Researcher: The starting design is a 77-residue minibinder against the archaeal protein CobY.

Target: MQALINAGGKGTRMGACGTEKPMQTIGGKPVIKRVVDALSGSASIDEIAVSVSEHTLETEKYLKSIGVRTIRTSGENFMEDLHESFEALDGEFVLTCPSDLPFISTIELDKFISEFDPGKMESMIAIVDKKAFDKLDIKPSYTRDYYGSEWVVSGVSIMDREKTLRGVYLQESFYETDSLDFAVNVNTQEELEQARKIIDRKGCTKA

Binder: MDEKQVLKAAFLAYNLLIEEAKESGEELSLTDEEVYEAALANARYVFKTNPELLSDDSEEAAKVAAQQFGIYRRQNR

Structure prediction before any mutation:
């Protein structure tokens, strides 16, 4: 399965920091590199491409320097850029992932991919039990009620490529999980600092 | 091809998004105007990629436009 990481956005919620959002570091590693590494670790992912734009030129330069395929898009309209990225790919299905999930893991990605049935599904979207956020001081966004519970809708999904290109409705299926890997995004300087603290605590545990 | 079909699909998509938010109890972080502008942008995109859908079935085009807004939202949380 091909994977697409969307990294062409302006990152305006990060403020005027001079460093592109995908290039912000957590534990000495760029966030985009954390996402690439998680996808690269999966035997179910055959190829990774990262969409980039004129807003993310340093991200593009970095990715090229480490041999990761990039797709240049406008950065001005998300659905037009997604279409252009899907045109540059050739798989029946594409795993789409945001560039701002610093804790996404190969193990959780493999569980998600294993539940996808290409004979029955056109799209599968990860949804995270909102209760999984109770331990964190993070207010999740984009929730949906499902059978009396609230779920955070993740940007990690598998999509039928040709149907997306044709502008037709994709039948939606949901992958239910309690894994925060899918839904802890870094958009602001405050969230970046919180993510850095989480990694520092893990690195300070002298196992 | 006409702007009337685009505007019809945008209005239907807007109504779908508002009603889905009410039914789910979801509070959108966007104003009604921002939701309408997103619905309009997505309806214009449907016109570019599948113009026969706009001319043949404005309700289906509206469902596609509304779904595209959901794709944008989950990718830009």
């Amino acid at each position: 399965m091909q994977a697409l990481i969307n990294a062409g956005g302006k990152g305006t919620r990060m403020g005027a920091c001079g460093t592109e959002k995908p290039m912000q570091t957590i534990g000495g590693k760029p966030v985009i590199k954390r996402v690439v590494d998680a996808l690269s670790g999966s035997a179910s992912i055959d190829e990774i491409a990262v969409s980039v734009s004129e807003h993310t030129l340093e991200t593009e330069k970095y990715l090229k320097s480490i041999g990761v395929r990039t797709i240049r898009t406008s950065g001005e309209n998300f659905m037009e850029d997604l279409h252009e990225s899907f045109e540059a790919l050739d798989g029946e299905f594409v795993l789409t992932c945001p560039s701002d999930l610093p804790f996404i893991s190969t193990i959780e990605l493999d569980k998600f991919i294993s539940e996808f049935d290409p004979g029955k599904m056109e799209s599968m979207i990860a949804i995270v039990d909102k209760k999984a956020f109770d331990k964190l001081d993070i207010k999740p966004s984009y929730t949906r009620d499902y059978y009396g519970s609230e779920w955070v809708v993740s940007g990690v999904s598998i999509m039928d490529r040709e149907k997306t290109l044709r502008g037709v409705y994709l039948q939606e299926s949901f992958y239910e999980t309690d894994s925060l890997d899918f839904a802890v995004n870094v958009n602001t300087q405050e969230e970046l600092e919180q993510a850095r603290k989480i990694i520092d605590r893990k690195g300070c545990t002298k196992a | 091809m006409d702007e009337k079909q685009v505007l019809k699909a945008a209005f239907l998509a807007y109504n779908l998004l508002i009603e889905e938010a009410k039914e789910s109890g979801e509070e959108l972080s966007l104003t009604d105007e921002e939701v309408y502008e997103a619905a309009l942008a997505n309806a214009r995109y449907v016109f570019k990629t599948n113009p026969e859908l706009l001319s043949d079935d404005s309700e289906e085009a509206a469902k596609v436009a509304a779904q595209q807004f959901g794709i944008y939202r989950r990718q830009n949380r």

How does it sit?

Modeller: The complexes are models and the binding outcomes are predictions, so neither is measured. The binder's third helix and tail supply most of the interface. Its I71 and Y72 rest against target F78, while its R74 and Q75 hydrogen-bond to the backbone of target G155. From the second helix, Y45 and K48 meet target E80.

Researcher: Assess whether R to I at binder position 74 damages binding.

Modeller: It does; predicted binding suffers badly. R74 lies against target I125, Y142 and V153 through G155, hydrogen-bonding to S157 and the G155 backbone. The mutant has no reliable placement, plausibly because isoleucine lacks arginine's reach and polar tip. The starting design remains the reference, our best so far.

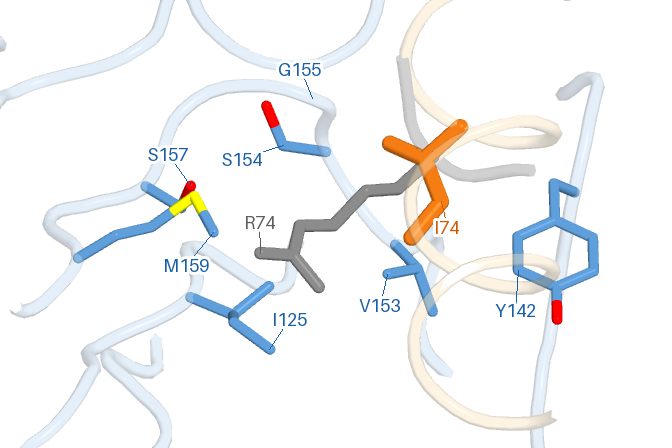
R to I at position 74 near target I125, Y142 and S157, with the old side chain gray, the new one orange and target residues blue. Throughout, dashed lines are the polar contacts of just the one model drawn; a bond that most other predictions lack is treated as absent in the text.

Researcher: Predict the consequence of K to R at position 48 for target engagement.

Modeller: Probably stronger engagement. Both residues form a salt bridge from the second helix to target E80. Arginine's broader charged group may pair better with the carboxylate, though the contacts show no difference. This mutant becomes the reference.

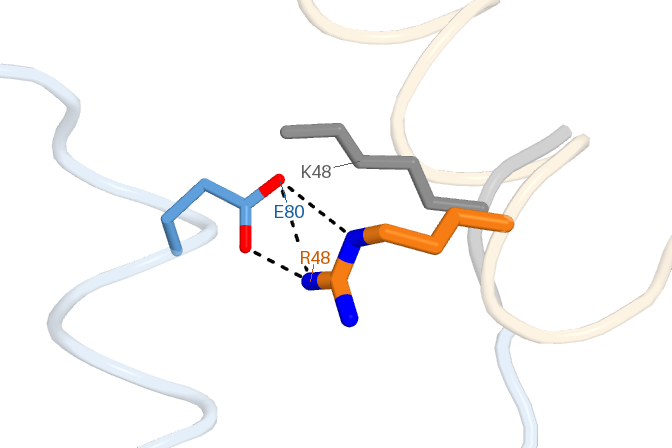
K to R at position 48, beside target E80.

Researcher: Consider Y to K at position 45 with R to Q at position 74. Does the pair raise, lower or preserve binding?

Modeller: It lowers predicted binding sharply. Binder Y45 touches target M79 and E80 and hydrogen-bonds to H83, whereas lysine finds no lasting partner. Binder Q74 keeps the backbone bond to target G155 but loses I125 and S157. The binder's R48 salt bridge also goes. Neither mutation can be blamed alone, and both are dropped.

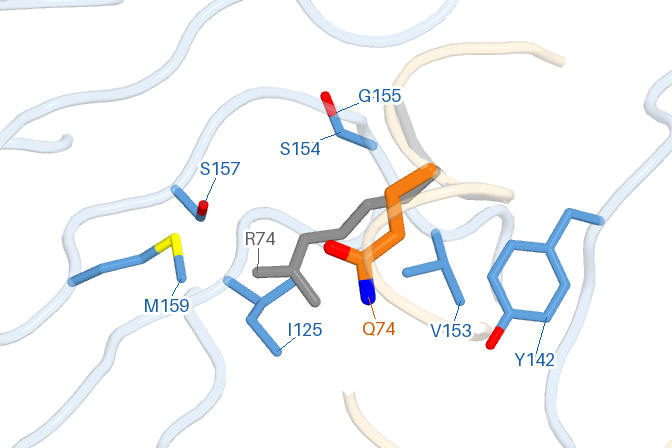
R to Q at position 74, with target I125, Y142, G155 and S157.

Researcher: Does Q to R at position 75 impair binding?

Modeller: Yes, modelled binding is severely impaired. Binder Q75 hydrogen-bonds to target N6, T96 and G155 while fitting against F78 and P98. With arginine, no convincing complex emerges, suggesting that this polar site cannot accommodate a longer, charged side chain. Glutamine stays.

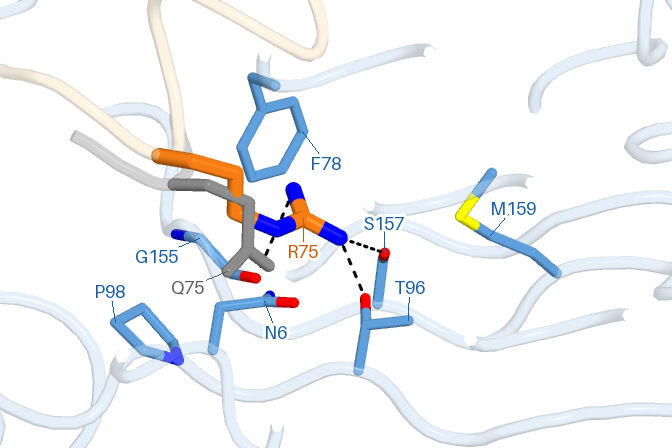
Q to R at position 75, among target N6, F78, T96, P98 and G155.

Researcher: Describe how the mutant with K to R at position 63 and Q to H at position 68 binds compared with the reference.

Modeller: It is predicted to bind more tightly. Both third-helix positions keep their partners, 63 against target Y169 and 68 against target M79. The flat guanidinium and imidazole groups may pack better there, but their contributions cannot be separated. Both mutations join the reference.

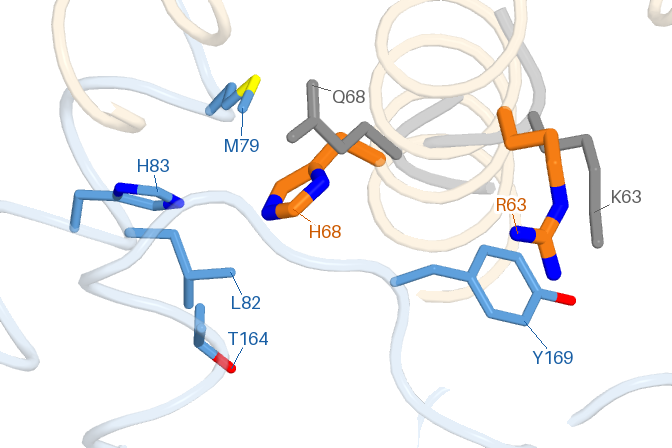
K to R at position 63 and Q to H at position 68, near target Y169 and M79.

Researcher: Would F to Y at position 11 leave the binder binding any differently?

Modeller: No, essentially no differently in the prediction. Neither ring makes a lasting target contact from this first-helix position, so the added hydroxyl appears to have no partner. The reference keeps phenylalanine.

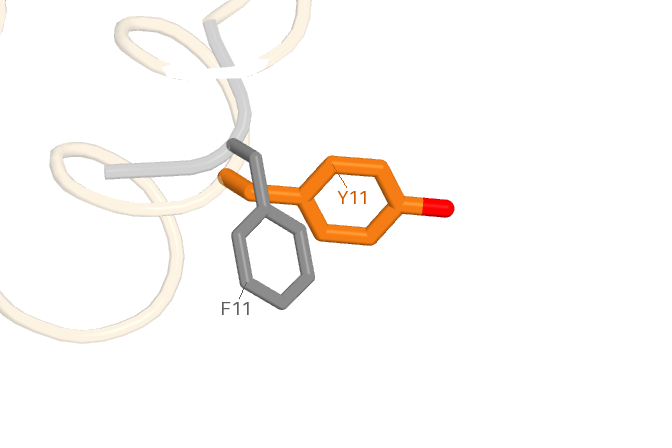
F to Y at position 11, with no target residue near enough to show.

Researcher: Assess whether F to Y at position 11 together with S to R at position 24 damages binding.

Modeller: It doesn't; predicted binding improves. The binder shifts, and its Y11 now touches and hydrogen-bonds to target E80. Along the same helix, binder E3 gains a salt bridge to target R166, and binder L7 settles against target G167 and V168. Binder E26 releases target Y142 and T143.

Binder S24 only grazes target T143, and arginine there holds no stable contact. Since tyrosine alone changes little, R24 may favor the new pose indirectly, though the contacts do not show how. The reference takes both mutations.

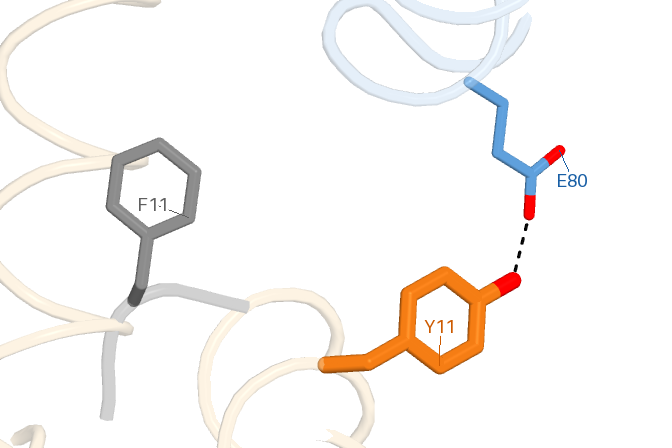
F to Y at position 11 beside target E80, with the old binder overlaid on the new pose.

Researcher: Predict the consequence of Q to L at position 67 with G to V at position 70.

Modeller: Probably far weaker engagement, with no dependable pose. Binder Q67 lies along target Y169 and L170, hydrogen-bonding to E172 and the L170 backbone, which leucine's side chain cannot do. Binder G70 just brushes target Y142, where valine might crowd. Either mutation could be responsible, and neither is kept.

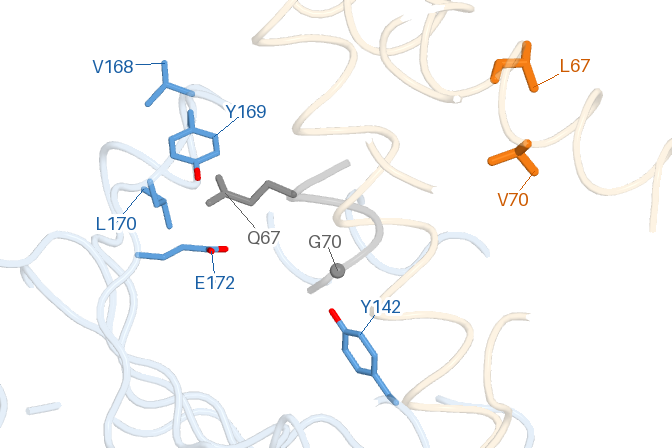
Q to L at position 67 and G to V at position 70, overlaid on the earlier pose near target Y142, Y169, L170 and E172.

Researcher: Consider H to N at position 68. Does it raise, lower or preserve binding?

Modeller: It lowers computed binding greatly. Asparagine still touches target M79 but loses G167. The binder shifts, its E3 and L7 contacts disappear, and its R24 approaches the similarly charged target R144. Histidine seems to support the reference pose, and it stays.

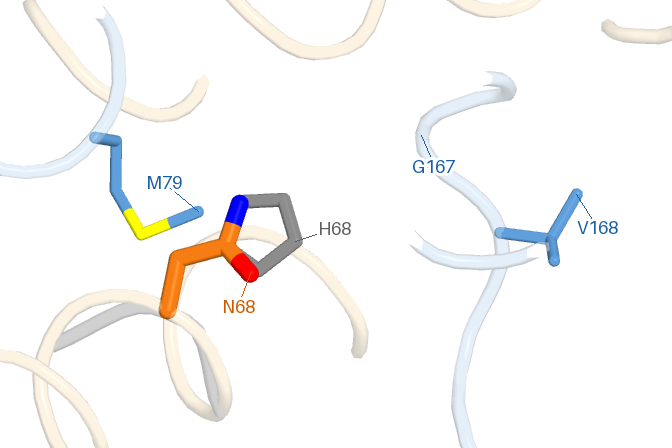
H to N at position 68, with target M79, G167 and V168.

Researcher: Does N to T at position 15 impair binding?

Modeller: Yes, heavily, according to the prediction. N15 in the binder's first helix hydrogen-bonds to target N77, while threonine, perhaps too short, makes no persistent contact. Binder L7 also loses target V168, and binder H68 loses target G167. The reference stands.

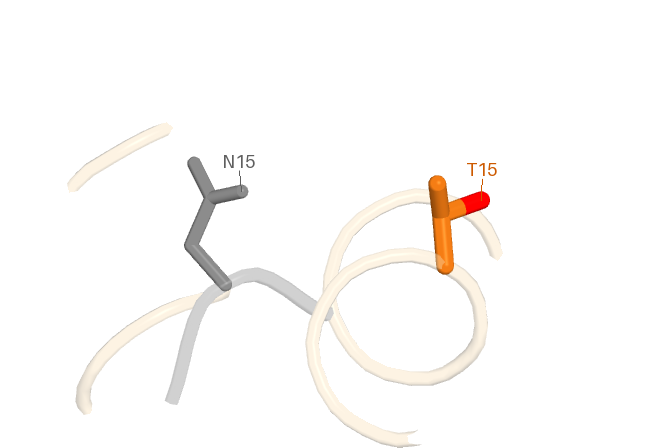
N to T at position 15, with the old binder overlaid on the new pose and no target residue close enough to show.

Researcher: Describe how the mutant with Y to E at position 11 and H to W at position 68 binds.

Modeller: It is expected to bind much more weakly than the reference. Position 11 loses its bond to target E80, which may repel glutamate. Tryptophan keeps target M79 and reaches L82 and T164, but gives up G167. The binder moves, again losing its E3 and L7 contacts. Each mutation's share is unclear, and neither carries forward.

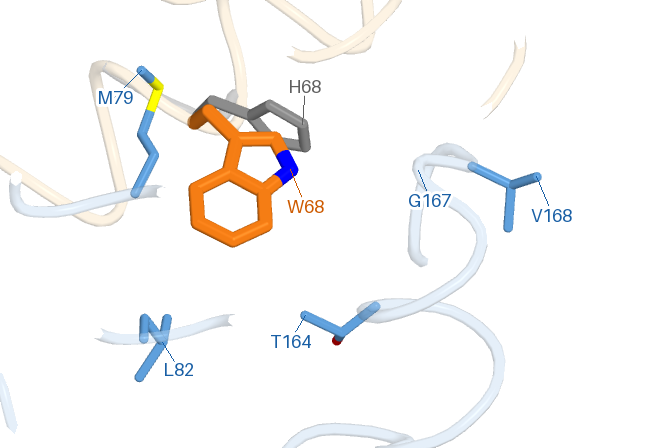
H to W at position 68, among target M79, L82, T164 and G167.

Researcher: Would Y to F at position 72 with R to P at position 74 make it bind any differently?

Modeller: Yes, far more weakly in the model, with no trustworthy placement. Phenylalanine retains the ring that meets target F78. Proline removes the long side chain lying against target I125 and Y142 and can distort a helix, making it the likelier cause, though it is not isolated here. Both are discarded.

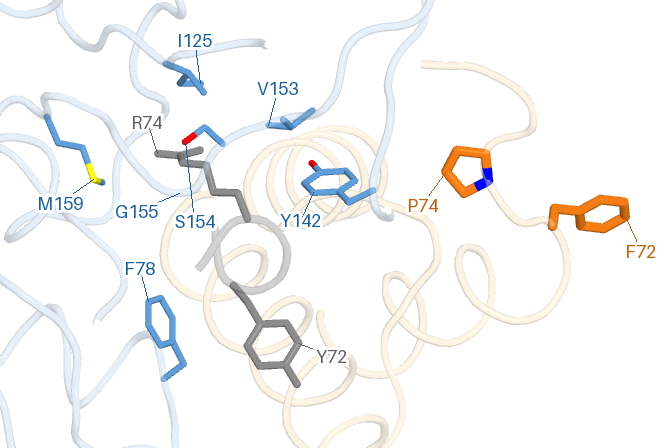
Y to F at position 72 and R to P at position 74, overlaid on the earlier pose near target F78, I125 and Y142.

Researcher: Assess whether L to I at position 28 with R to K at position 74 damages binding.

Modeller: It does; predicted binding falls steeply, and the pose becomes uncertain. L28, in a binder loop, only skims target R13, S141 and Y142. Lysine preserves the charge at 74 but lacks arginine's flat, hydrogen-bonding head. Charge alone therefore seems insufficient near target S157, although the loop mutation may contribute. The reference is unchanged.

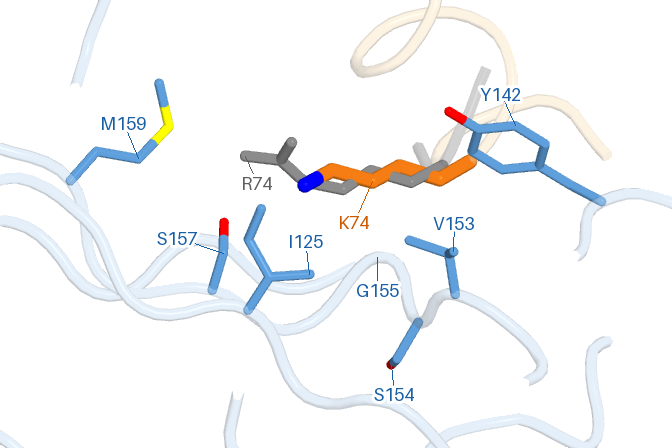
R to K at position 74, with target I125, Y142, G155 and S157.

Researcher: Predict the consequence of E to D at position 3 with Y to I at position 72.

Modeller: Probably much weaker engagement, without a credible bound arrangement. Aspartate may be too short for the salt bridge to target R166, and isoleucine removes the aromatic ring against target F78. The effects cannot be disentangled, and neither mutation stays.

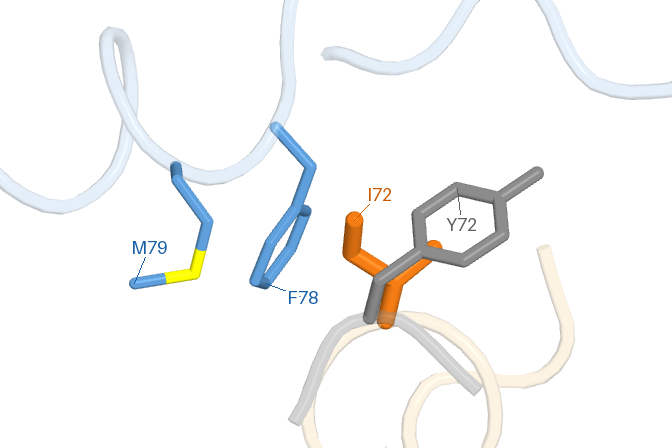
Y to I at position 72, beside target F78 and M79.

Researcher: Consider D to Y at position 32 with R to G at position 73. Is binding raised, lowered or preserved?

Modeller: Lowered, in the prediction. D32 in the binder's second helix forms a salt bridge with target R144, whereas tyrosine finds no steady partner. Binder R73 leans on target Y142, but glycine only grazes target F78 and may loosen the helix. The pose shifts and the binder's E3 and L7 contacts go. Either mutation could matter, and both are left out.

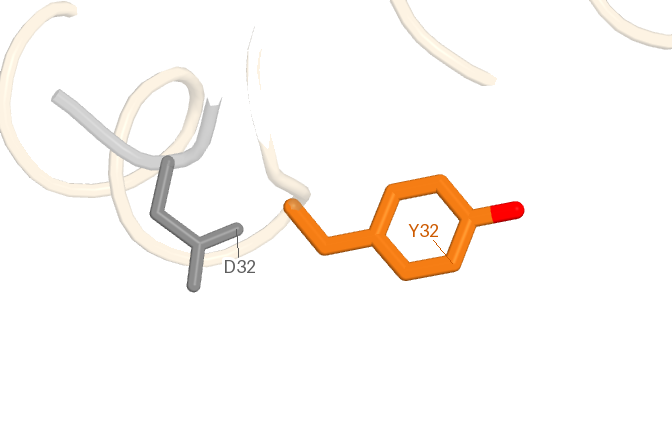
D to Y at position 32, with the old binder overlaid on the new pose and no target residue close enough to show.

Researcher: Which design comes out best overall?

Modeller: The one carrying Y11, R24, R48, R63 and H68. It is predicted to bind far better than the start, with a confidently modelled interface, although its Y45 and R48 no longer make steady target contacts.

Final binder: MDEKQVLKAAYLAYNLLIEEAKERGEELSLTDEEVYEAALANARYVFRTNPELLSDDSEEAARVAAQHFGIYRRQNR

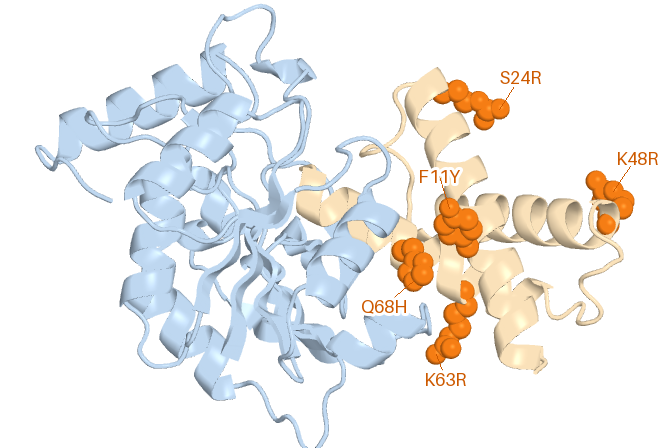
The final complex, with the target pale blue, the binder pale orange and side chains that differ from the start as orange spheres.

Researcher: What does this target want from a binder?

Modeller: The predictions favor a third helix anchored by arginine at 74, combining long reach with hydrogen bonding, and glutamine at 75 for target N6 and T96. Paired mutations suggest also keeping glutamine at 67, an aromatic ring at 72 and an acid at 32. Binder I71 and R77 contact the target extensively but are untested.

Histidine at 68 appears to suit target M79 and G167. In the favored pose, the first helix offers hydrogen-bonding Y11 and N15 to target E80 and N77, an acid to target R166, and leucine to target V168. The predictions argue against replacing binder R74, putting arginine at 75, shortening 15 or 68, and mutations that draw the first helix away from the target's R166 to V168 stretch.